# Tuning a minibinder against a prolyl 4-hydroxylase domain protein

The target is prolyl 4-hydroxylase alpha subunit Fe(2+) 2OG dioxygenase domain-containing protein.

Target sequence: MAKLEIKENVMPTSYVRHLYNVVTDVSFDWHYIHDATFEEQRTGSPSFSHLLYNNGHKSPHFNTFIPPLLEAVGEVNLIRVRLGCLLSNILNPQNNTHVDFEYPHMVGLYYINDADGPTCVWTEDGLQKVEAQSNRFVLFDGKYKHASTCPMAMPSRFVITYNFTQ

Starting binder: FKYKKKYLEIARKYGIDKELMLDFLREGDEYERKIEEAKERVEKSGSKEDIEELKELERRYKQFLVYLEIFAMLNIEKYLARQ

Structure prediction before any mutation:
């Protein structure tokens, strides 16, 4: 039984391009996040996020970005949905390892674009790396620590993080 | 693509980005072509592989139609909210 479930080509290609156009539009509400780590004394790479869903509150973009979860998993009990944007960094750094919540939950990751920065997940089987490939959905138990990697060759890495219970 | 005229008219009427709509419509054309070709292969060979390919293409085409409609509906709602 695989610790990570990976699905390819979850959405129609034209819809994925639509999602990309939304997140790259000049008017899209990105919020700056300083990605400094408290444990390793590293300065974090700048990143941006957009909170799509939290505790019943939905952004105006929620309906646009929920379909990948519905197609890959189905109906769930949502905790939080967040869009993330990692910027190019010539050091190609791995960000801090973390879990999203300490209580039981699932993690879904949906990659909007191709980027040279894998997601790293530590399971009982050791370190597993998932390349950021457009239209890919990754599902794993939220108990597993994971970390993102900033791209080097690609200018940006756009990912939707879904936190939910089944 | 059988619904091309419909969605081009919707795009014109509601100010939907023409190039983005054309991208969707090209995907629709591609599905119809692939399904036609897959049906020909099933007719000629009847193999399990060809039958399964056709079923998957038809499933993907139905999914595509759903999200084309959702894309259009979300843009219509945005347009009407600005009126």
């Amino acid at each position: 039984m695989a610790k990570l479930e990976i699905k390819e080509n979850v959405m129609p290609t034209s819809y994925v391009r639509h999602l990309y156009n939304v997140v790259t539009d000049v008017s899209f509400d990105w919020h700056y996040i300083h990605d400094a780590t408290f444990e390793e004394q590293r300065t974090g790479s700048p990143s941006f996020s957009h909170l799509l869903y939290n505790n019943g509150h939905k952004s105006p973009h929620f309906n646009t970005f929920i379909p990948p979860l519905l197609e890959a998993v189905g109906e769930v009990n949502l905790i939080r949905v967040r869009l993330g944007c990692l910027l190019s960094n010539i050091l190609n750094p791995q960000n801090n390892t973390h879990v999203d919540f300490e209580y039981p939950h699932m993690v879904g990751l949906y990659y909007i674009n191709d980027a040279d920065g894998p997601t790293c997940v530590w399971t009982e089987d050791g370190l597993q790396k998932v390349e950021a490939q457009s239209n890919r959905f990754v599902l794993f138990d939220g108990k597993y620590k994971h970390a993102s990697t900033c791209p080097m060759a690609m200018p940006s890495r756009f990912v939707i993080t879904y936190n939910f219970t089944q | 693509f059988k619904y091309k005229k419909k969605y081009l008219e919707i795009a014109r009427k509601y100010g939907i980005d023409k190039e983005l709509m054309l991208d969707f419509l090209r995907e629709g054309d591609e599905y119809e072509r692939k399904i036609e070709e897959a049906k020909e292969r099933v007719e000629k060979s009847g193999s399990k592989e060809d039958i399964e390919e056709l079923k998957e293409l038809e499933r993907r085409y139905k999914q595509f139609l759903v999200y084309l409609e959702i894309f259009a509906m979300l843009n219509i709602e945005k347009y009407l909210a600005r009126q």

All structures and binding outcomes here are computed predictions about the interface, and none has been checked by experiment.

## Step 1: F24W

F24W, in the binder's second helix, is predicted to diminish binding sharply. The phenylalanine rests against target S14, Y15 and H18. Tryptophan adds a backbone hydrogen bond to S14 but loses H18, while binder L20 and Y67 lose contact with target H18 and Y15, respectively. The larger ring probably disturbs the surrounding fit.

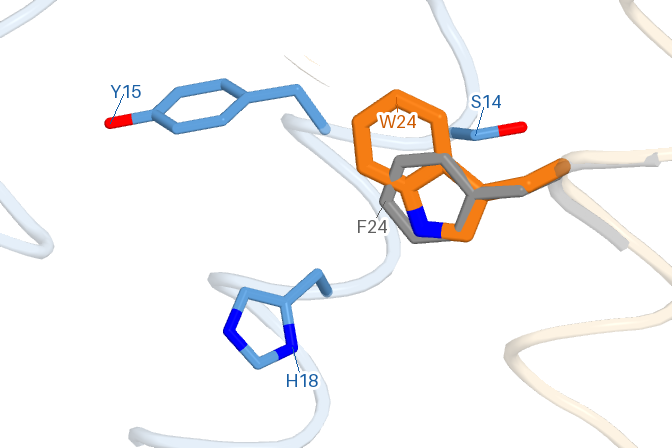
F24W beside target S14, Y15 and H18, with the old side chain gray, the new one orange and target residues blue. Each close-up shows one of several predicted models, with close polar atoms joined by dashes; a bond that most other predictions lack is treated as absent in the text.

## Step 2: Y67F

In the third helix, Y67F leaves predicted binding about the same and is not kept. The ring still meets target M11, P12 and Y15, but loses P67 and the hydrogen bond to E71. The binder shifts, giving up packing at target R17 and H18 while its L74 and K78 reach target P67 and P60, which may compensate.

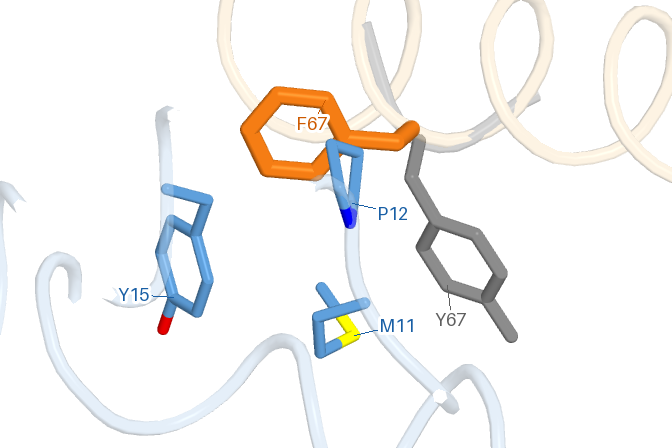
Y67F with target M11, P12 and Y15, the old binder overlaid on the new pose.

## Step 3: F24L

F24L is predicted to diminish binding greatly. No reliable bound arrangement emerges, so contacts cannot be compared. Leucine is still hydrophobic, but may lack the flat face needed against target S14, Y15 and H18.

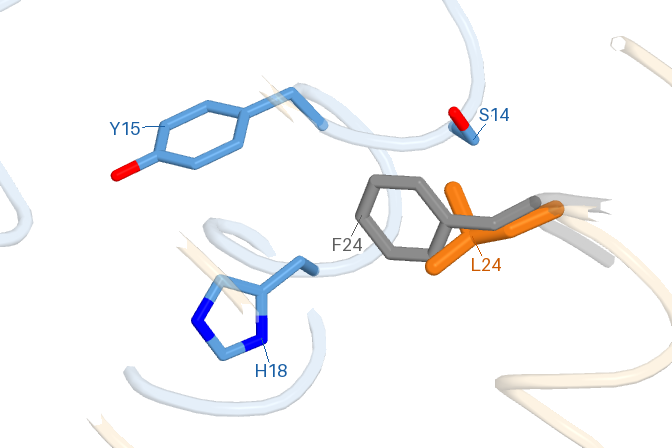
F24L overlaid on the parent pose, near target S14, Y15 and H18.

## Step 4: L20H and R60S

Together, L20H and R60S are expected to diminish binding severely. In the parent sequence, L20 touches target H18 and R60 hydrogen-bonds to the backbone of target N9. The variant cannot be placed with confidence, and neither substitution can be blamed individually.

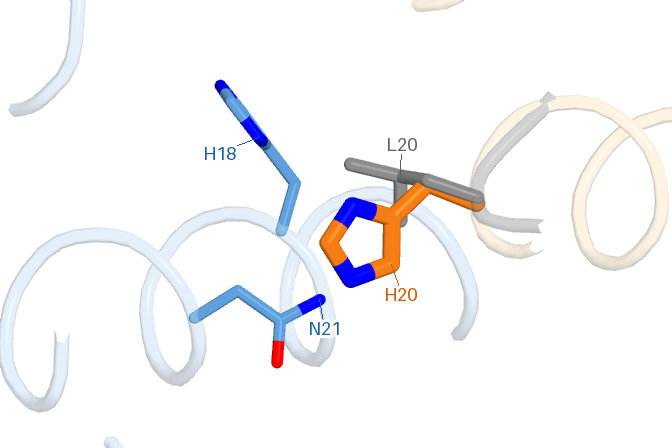
L20H overlaid on the parent pose, beside target H18 and N21.

## Step 5: Q63L

Predicted binding is essentially unchanged by Q63L in the third helix, so glutamine stays. Leucine gives up hydrogen bonds to target E71 and the V10 backbone but still lies against P12 and E71. Those bonds seem dispensable when the packing survives.

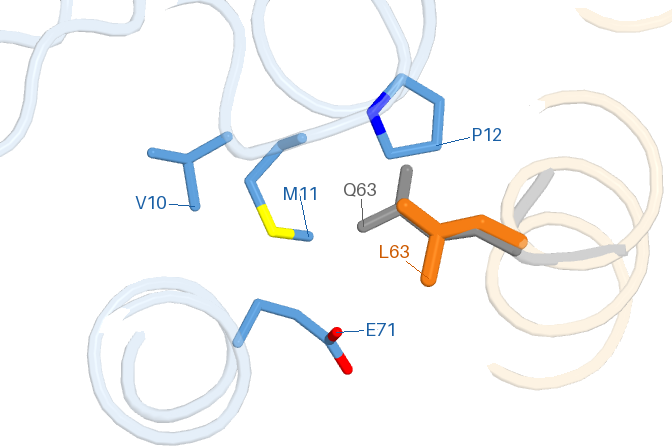
Q63L among target V10, M11, P12 and E71.

## Step 6: F24Y

F24Y is predicted to diminish binding, though less than tryptophan or leucine. Tyrosine retains target S14, Y15 and H18 and adds a hydrogen bond to H18, so the contacts do not explain the loss. Partly burying the hydroxyl may cost more than that bond returns.

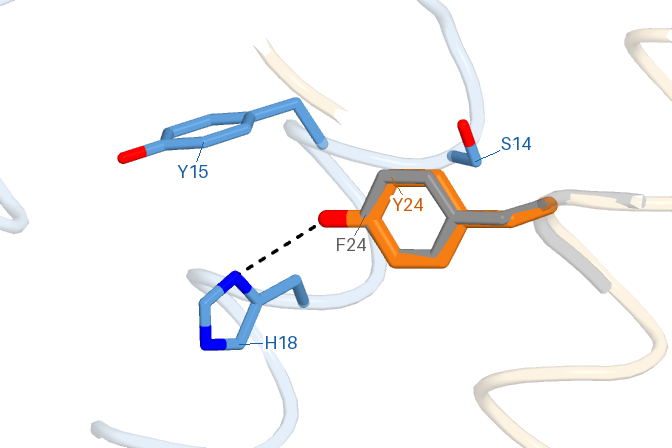
F24Y next to target S14, Y15 and H18.

## Step 7: E9K and F64L

The pair E9K and F64L is predicted to boost binding, and both enter the parent sequence. Position 9, in the first helix, has no persistent target contact either way. In the third helix, L64 covers target P12 as phenylalanine does. Binder L74 gains target T64, while binder D23 and F24 lose packing against target R17 and H18, respectively. These changes offer no clear explanation, and the credit cannot be divided.

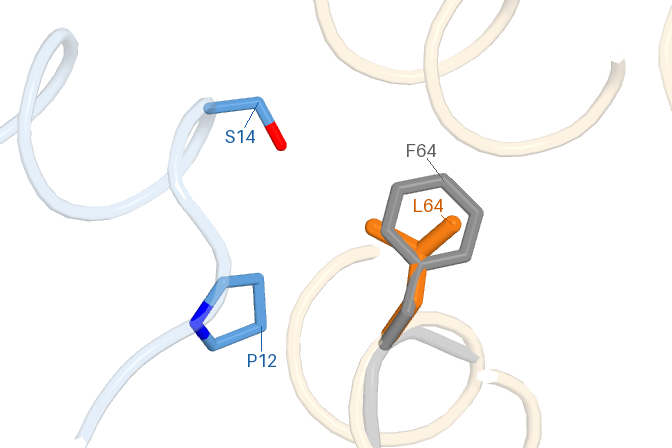
F64L with target P12 and S14.

## Step 8: Q63R

On the new parent sequence, Q63R is predicted to diminish binding steeply. Arginine forms a salt bridge with target E71 but abandons P12 and the V10 backbone, and binder R60 loses its packing against target N9. Since leucine keeps P12 and is tolerated, the lost packing is a plausible cause.

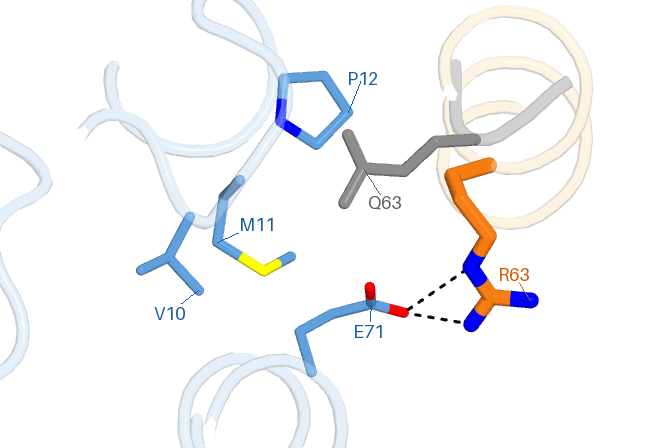
Q63R alongside target V10, M11, P12 and E71.

## Step 9: E27A

E27A, in the second helix, greatly diminishes predicted binding. The glutamate nestles against target P12 and T13, hydrogen-bonding to the backbone of T13 and S14 and to the S14 side chain. A target helix begins here, and the free amide groups at a helix start suit a carboxylate. Alanine cannot supply such a cap, which may be why no convincing complex emerges.

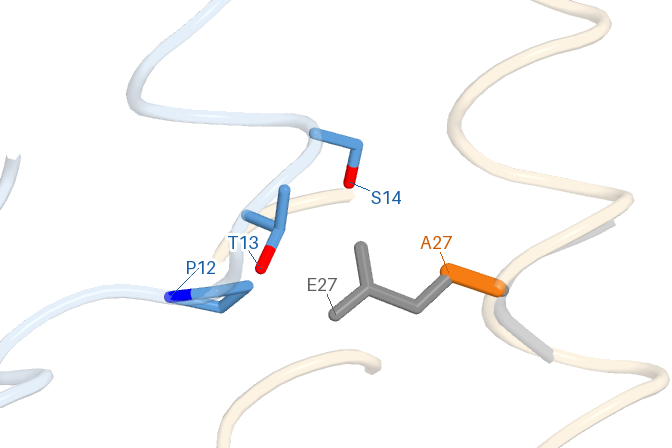
E27A overlaid on the parent pose, at target P12, T13 and S14.

## Step 10: D23E, F24W and K78E

Combining D23E, F24W and K78E is predicted to diminish binding heavily. In the parent sequence, D23 forms a salt bridge with target R17, F24 meets target S14 and Y15, and K78 has no lasting contact. The variant's placement is uncertain. F24W is a suspect given step 1, but the others may contribute.

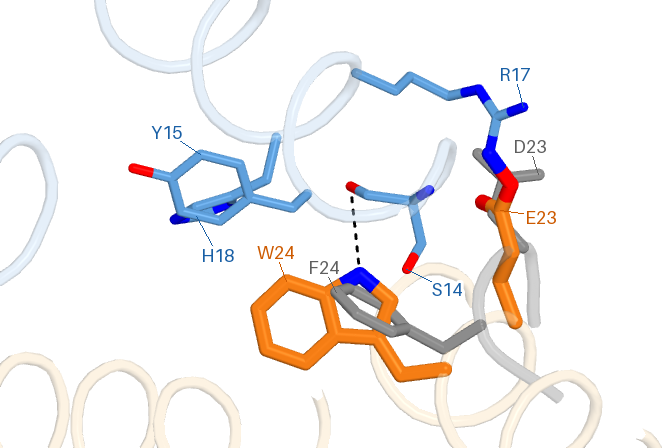
F24W and D23E with target S14, Y15, R17 and H18.

## Step 11: N75Q, K78A and L80K

N75Q, K78A and L80K, all late in the third helix, are predicted to boost binding and are carried forward. None of the old residues engages the target consistently, and of the new ones only Q75 grazes it, at H18. The contacts explain little. Glutamine and alanine generally suit helices, so an indirect effect is possible, but no single substitution can take credit.

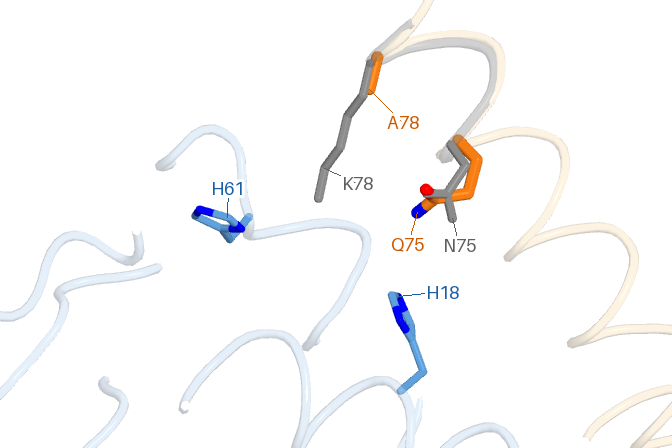
N75Q and K78A with target H18 and H61.

## Step 12: L20E

A boost in binding is predicted for L20E in the second helix, and it joins the parent sequence. Leucine only leans on target H18, whereas glutamate touches and hydrogen-bonds to both H18 and N21. Binder D23 settles against target S14, although D23 and F24 lose backbone hydrogen bonds to it and binder Q63 loses packing with target E71. This polar patch appears to reward a partner that accepts hydrogen bonds.

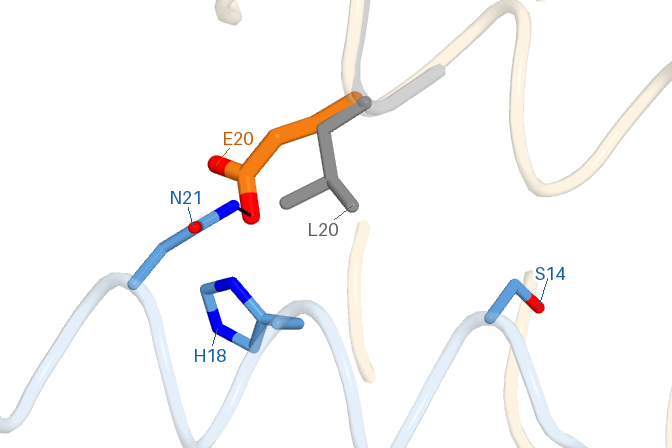
L20E near target S14, H18 and N21.

## Step 13: R60Q

R60Q, in the third helix, makes little difference to predicted binding and is not adopted. Arginine touches target N9 and hydrogen-bonds to its backbone, while glutamine holds no stable contact. That interaction therefore looks optional.

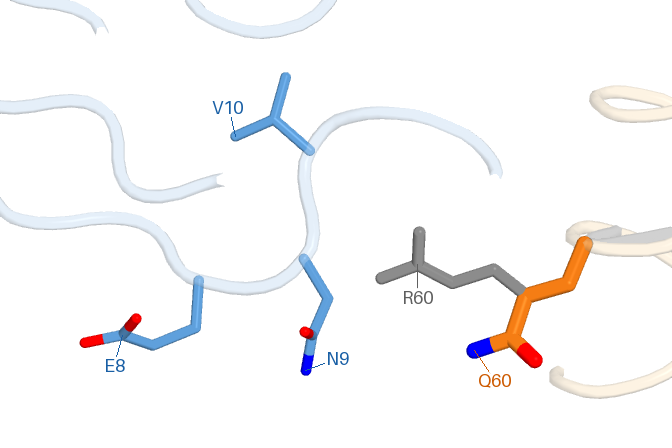
R60Q beside target E8, N9 and V10.

## Step 14: D23E, Q63F and Y67G

With D23E, Q63F and Y67G, binding is predicted to diminish drastically. No dependable complex results. Glycine removes the ring that spans target M11, P12, Y15, P67 and E71, and may loosen the binder helix. However, the side chains that bond to target R17 and V10 also change, so the cause is unresolved.

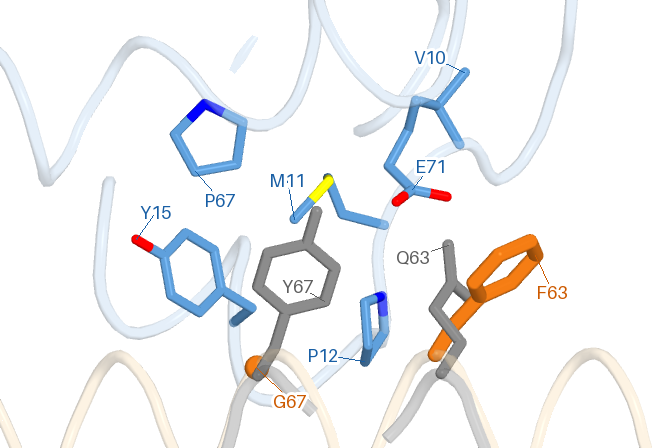
Q63F and Y67G overlaid on the parent pose, with target V10, M11, P12, Y15, P67 and E71.

## Step 15: E20A, D23I and E27Q

E20A, D23I and E27Q are jointly predicted to diminish binding by a wide margin. They remove the carboxylates facing target H18 and N21, R17, and T13 and S14, respectively, and the binder's position becomes uncertain. This acidic stripe probably matters, though the step cannot rank its members.

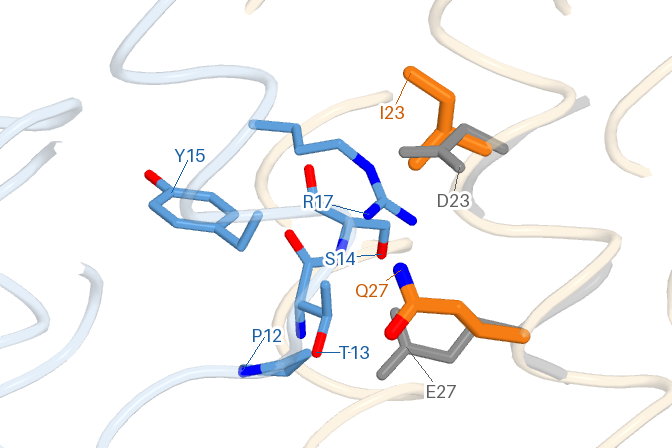
E27Q and D23I overlaid on the parent pose, with target P12, T13, S14, Y15 and R17.

## Step 16: E27H

E27H is expected to diminish binding sharply. The model finds no trustworthy placement. Histidine can form hydrogen bonds, but its mostly neutral ring presumably cannot reproduce glutamate's hold on target T13 and S14.

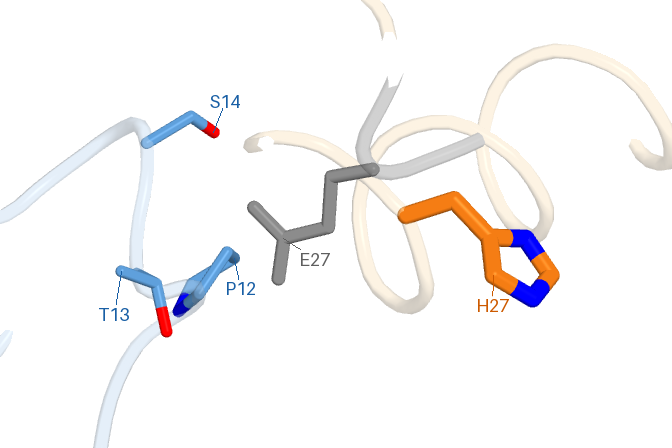
E27H at target P12, T13 and S14.

## Step 17: E27L

Predicted binding diminishes greatly with E27L. The bound arrangement is again unresolved. Leucine offers bulk near target P12 and T13 but no hydrogen-bond acceptor, so, taken with alanine and histidine, it suggests that this site depends on the carboxylate.

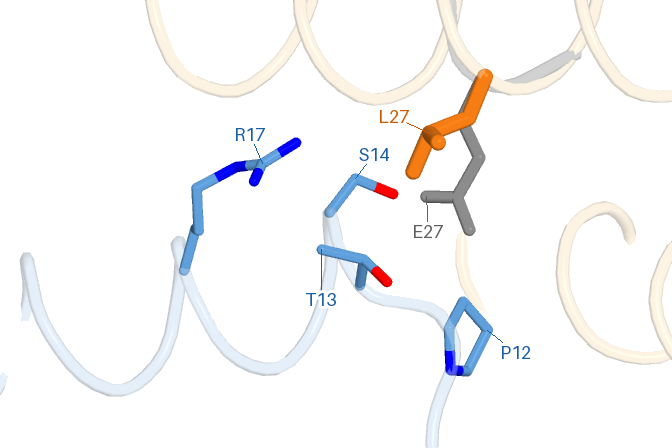
E27L overlaid on the parent pose, near target P12, T13, S14 and R17.

## Step 18: F24Q and Y67V

Pairing F24Q with Y67V is predicted to diminish binding severely. The aromatic rings that meet target Y15 both disappear, and no credible complex emerges. The smaller side chains probably leave this surface poorly covered, though their effects cannot be separated.

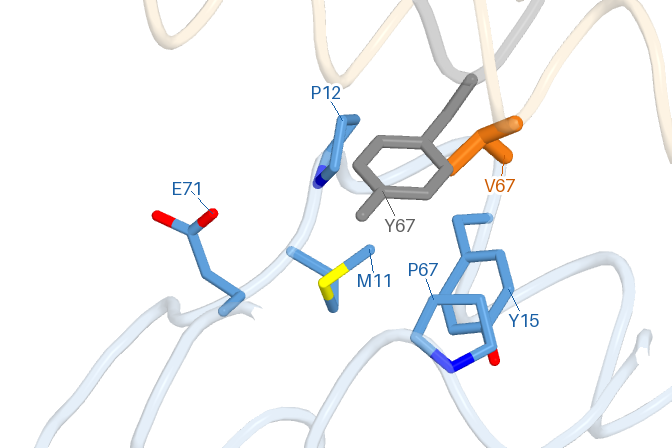
Y67V with target M11, P12, Y15, P67 and E71.

## The resulting design

The best design is the one from step 12. It carries E9K, L20E, F64L, N75Q, K78A and L80K, has a confidently modelled interface, and is predicted to bind far better than the starting binder.

Final sequence: FKYKKKYLKIARKYGIDKEEMLDFLREGDEYERKIEEAKERVEKSGSKEDIEELKELERRYKQLLVYLEIFAMLQIEAYKARQ

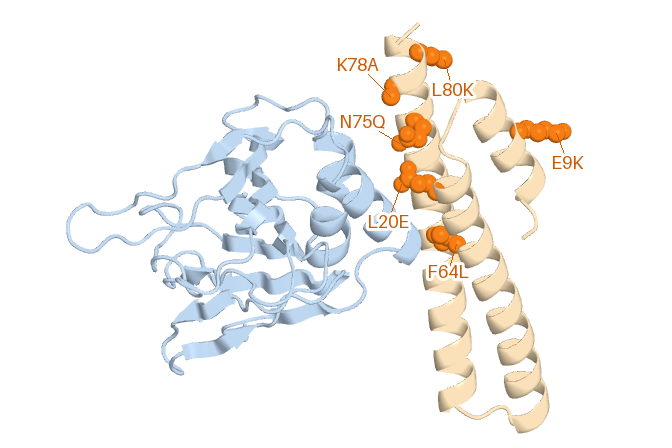
The final complex, with the target pale blue, the binder pale orange and side chains that differ from the start as orange spheres.

## What this target wants from a binder

The predictions favor an acidic stripe along the binder's second helix. E27 caps the target helix at T13 and S14, and no tested replacement is tolerated. Glutamate is preferred over leucine at position 20, facing target H18 and N21. Binder D23 pairs with target R17, although it is never varied alone.

Beside that stripe, they favor closely fitted packing around target P12 and Y15. Binder position 24 does best with phenylalanine, ahead of tyrosine and far ahead of tryptophan or leucine. Position 67 accepts tyrosine or phenylalanine, while small residues there appear only in combinations that fare badly. Position 63 takes glutamine or leucine, both of which reach target P12, as does binder L64. Binder R60 can give way to glutamine at little predicted cost.

On this evidence, avoid removing the carboxylate at 27, resizing the ring at 24 or placing arginine at 63. A new hydrogen bond or salt bridge is not enough by itself to boost predicted binding, so check what packing it displaces and which polar groups it buries.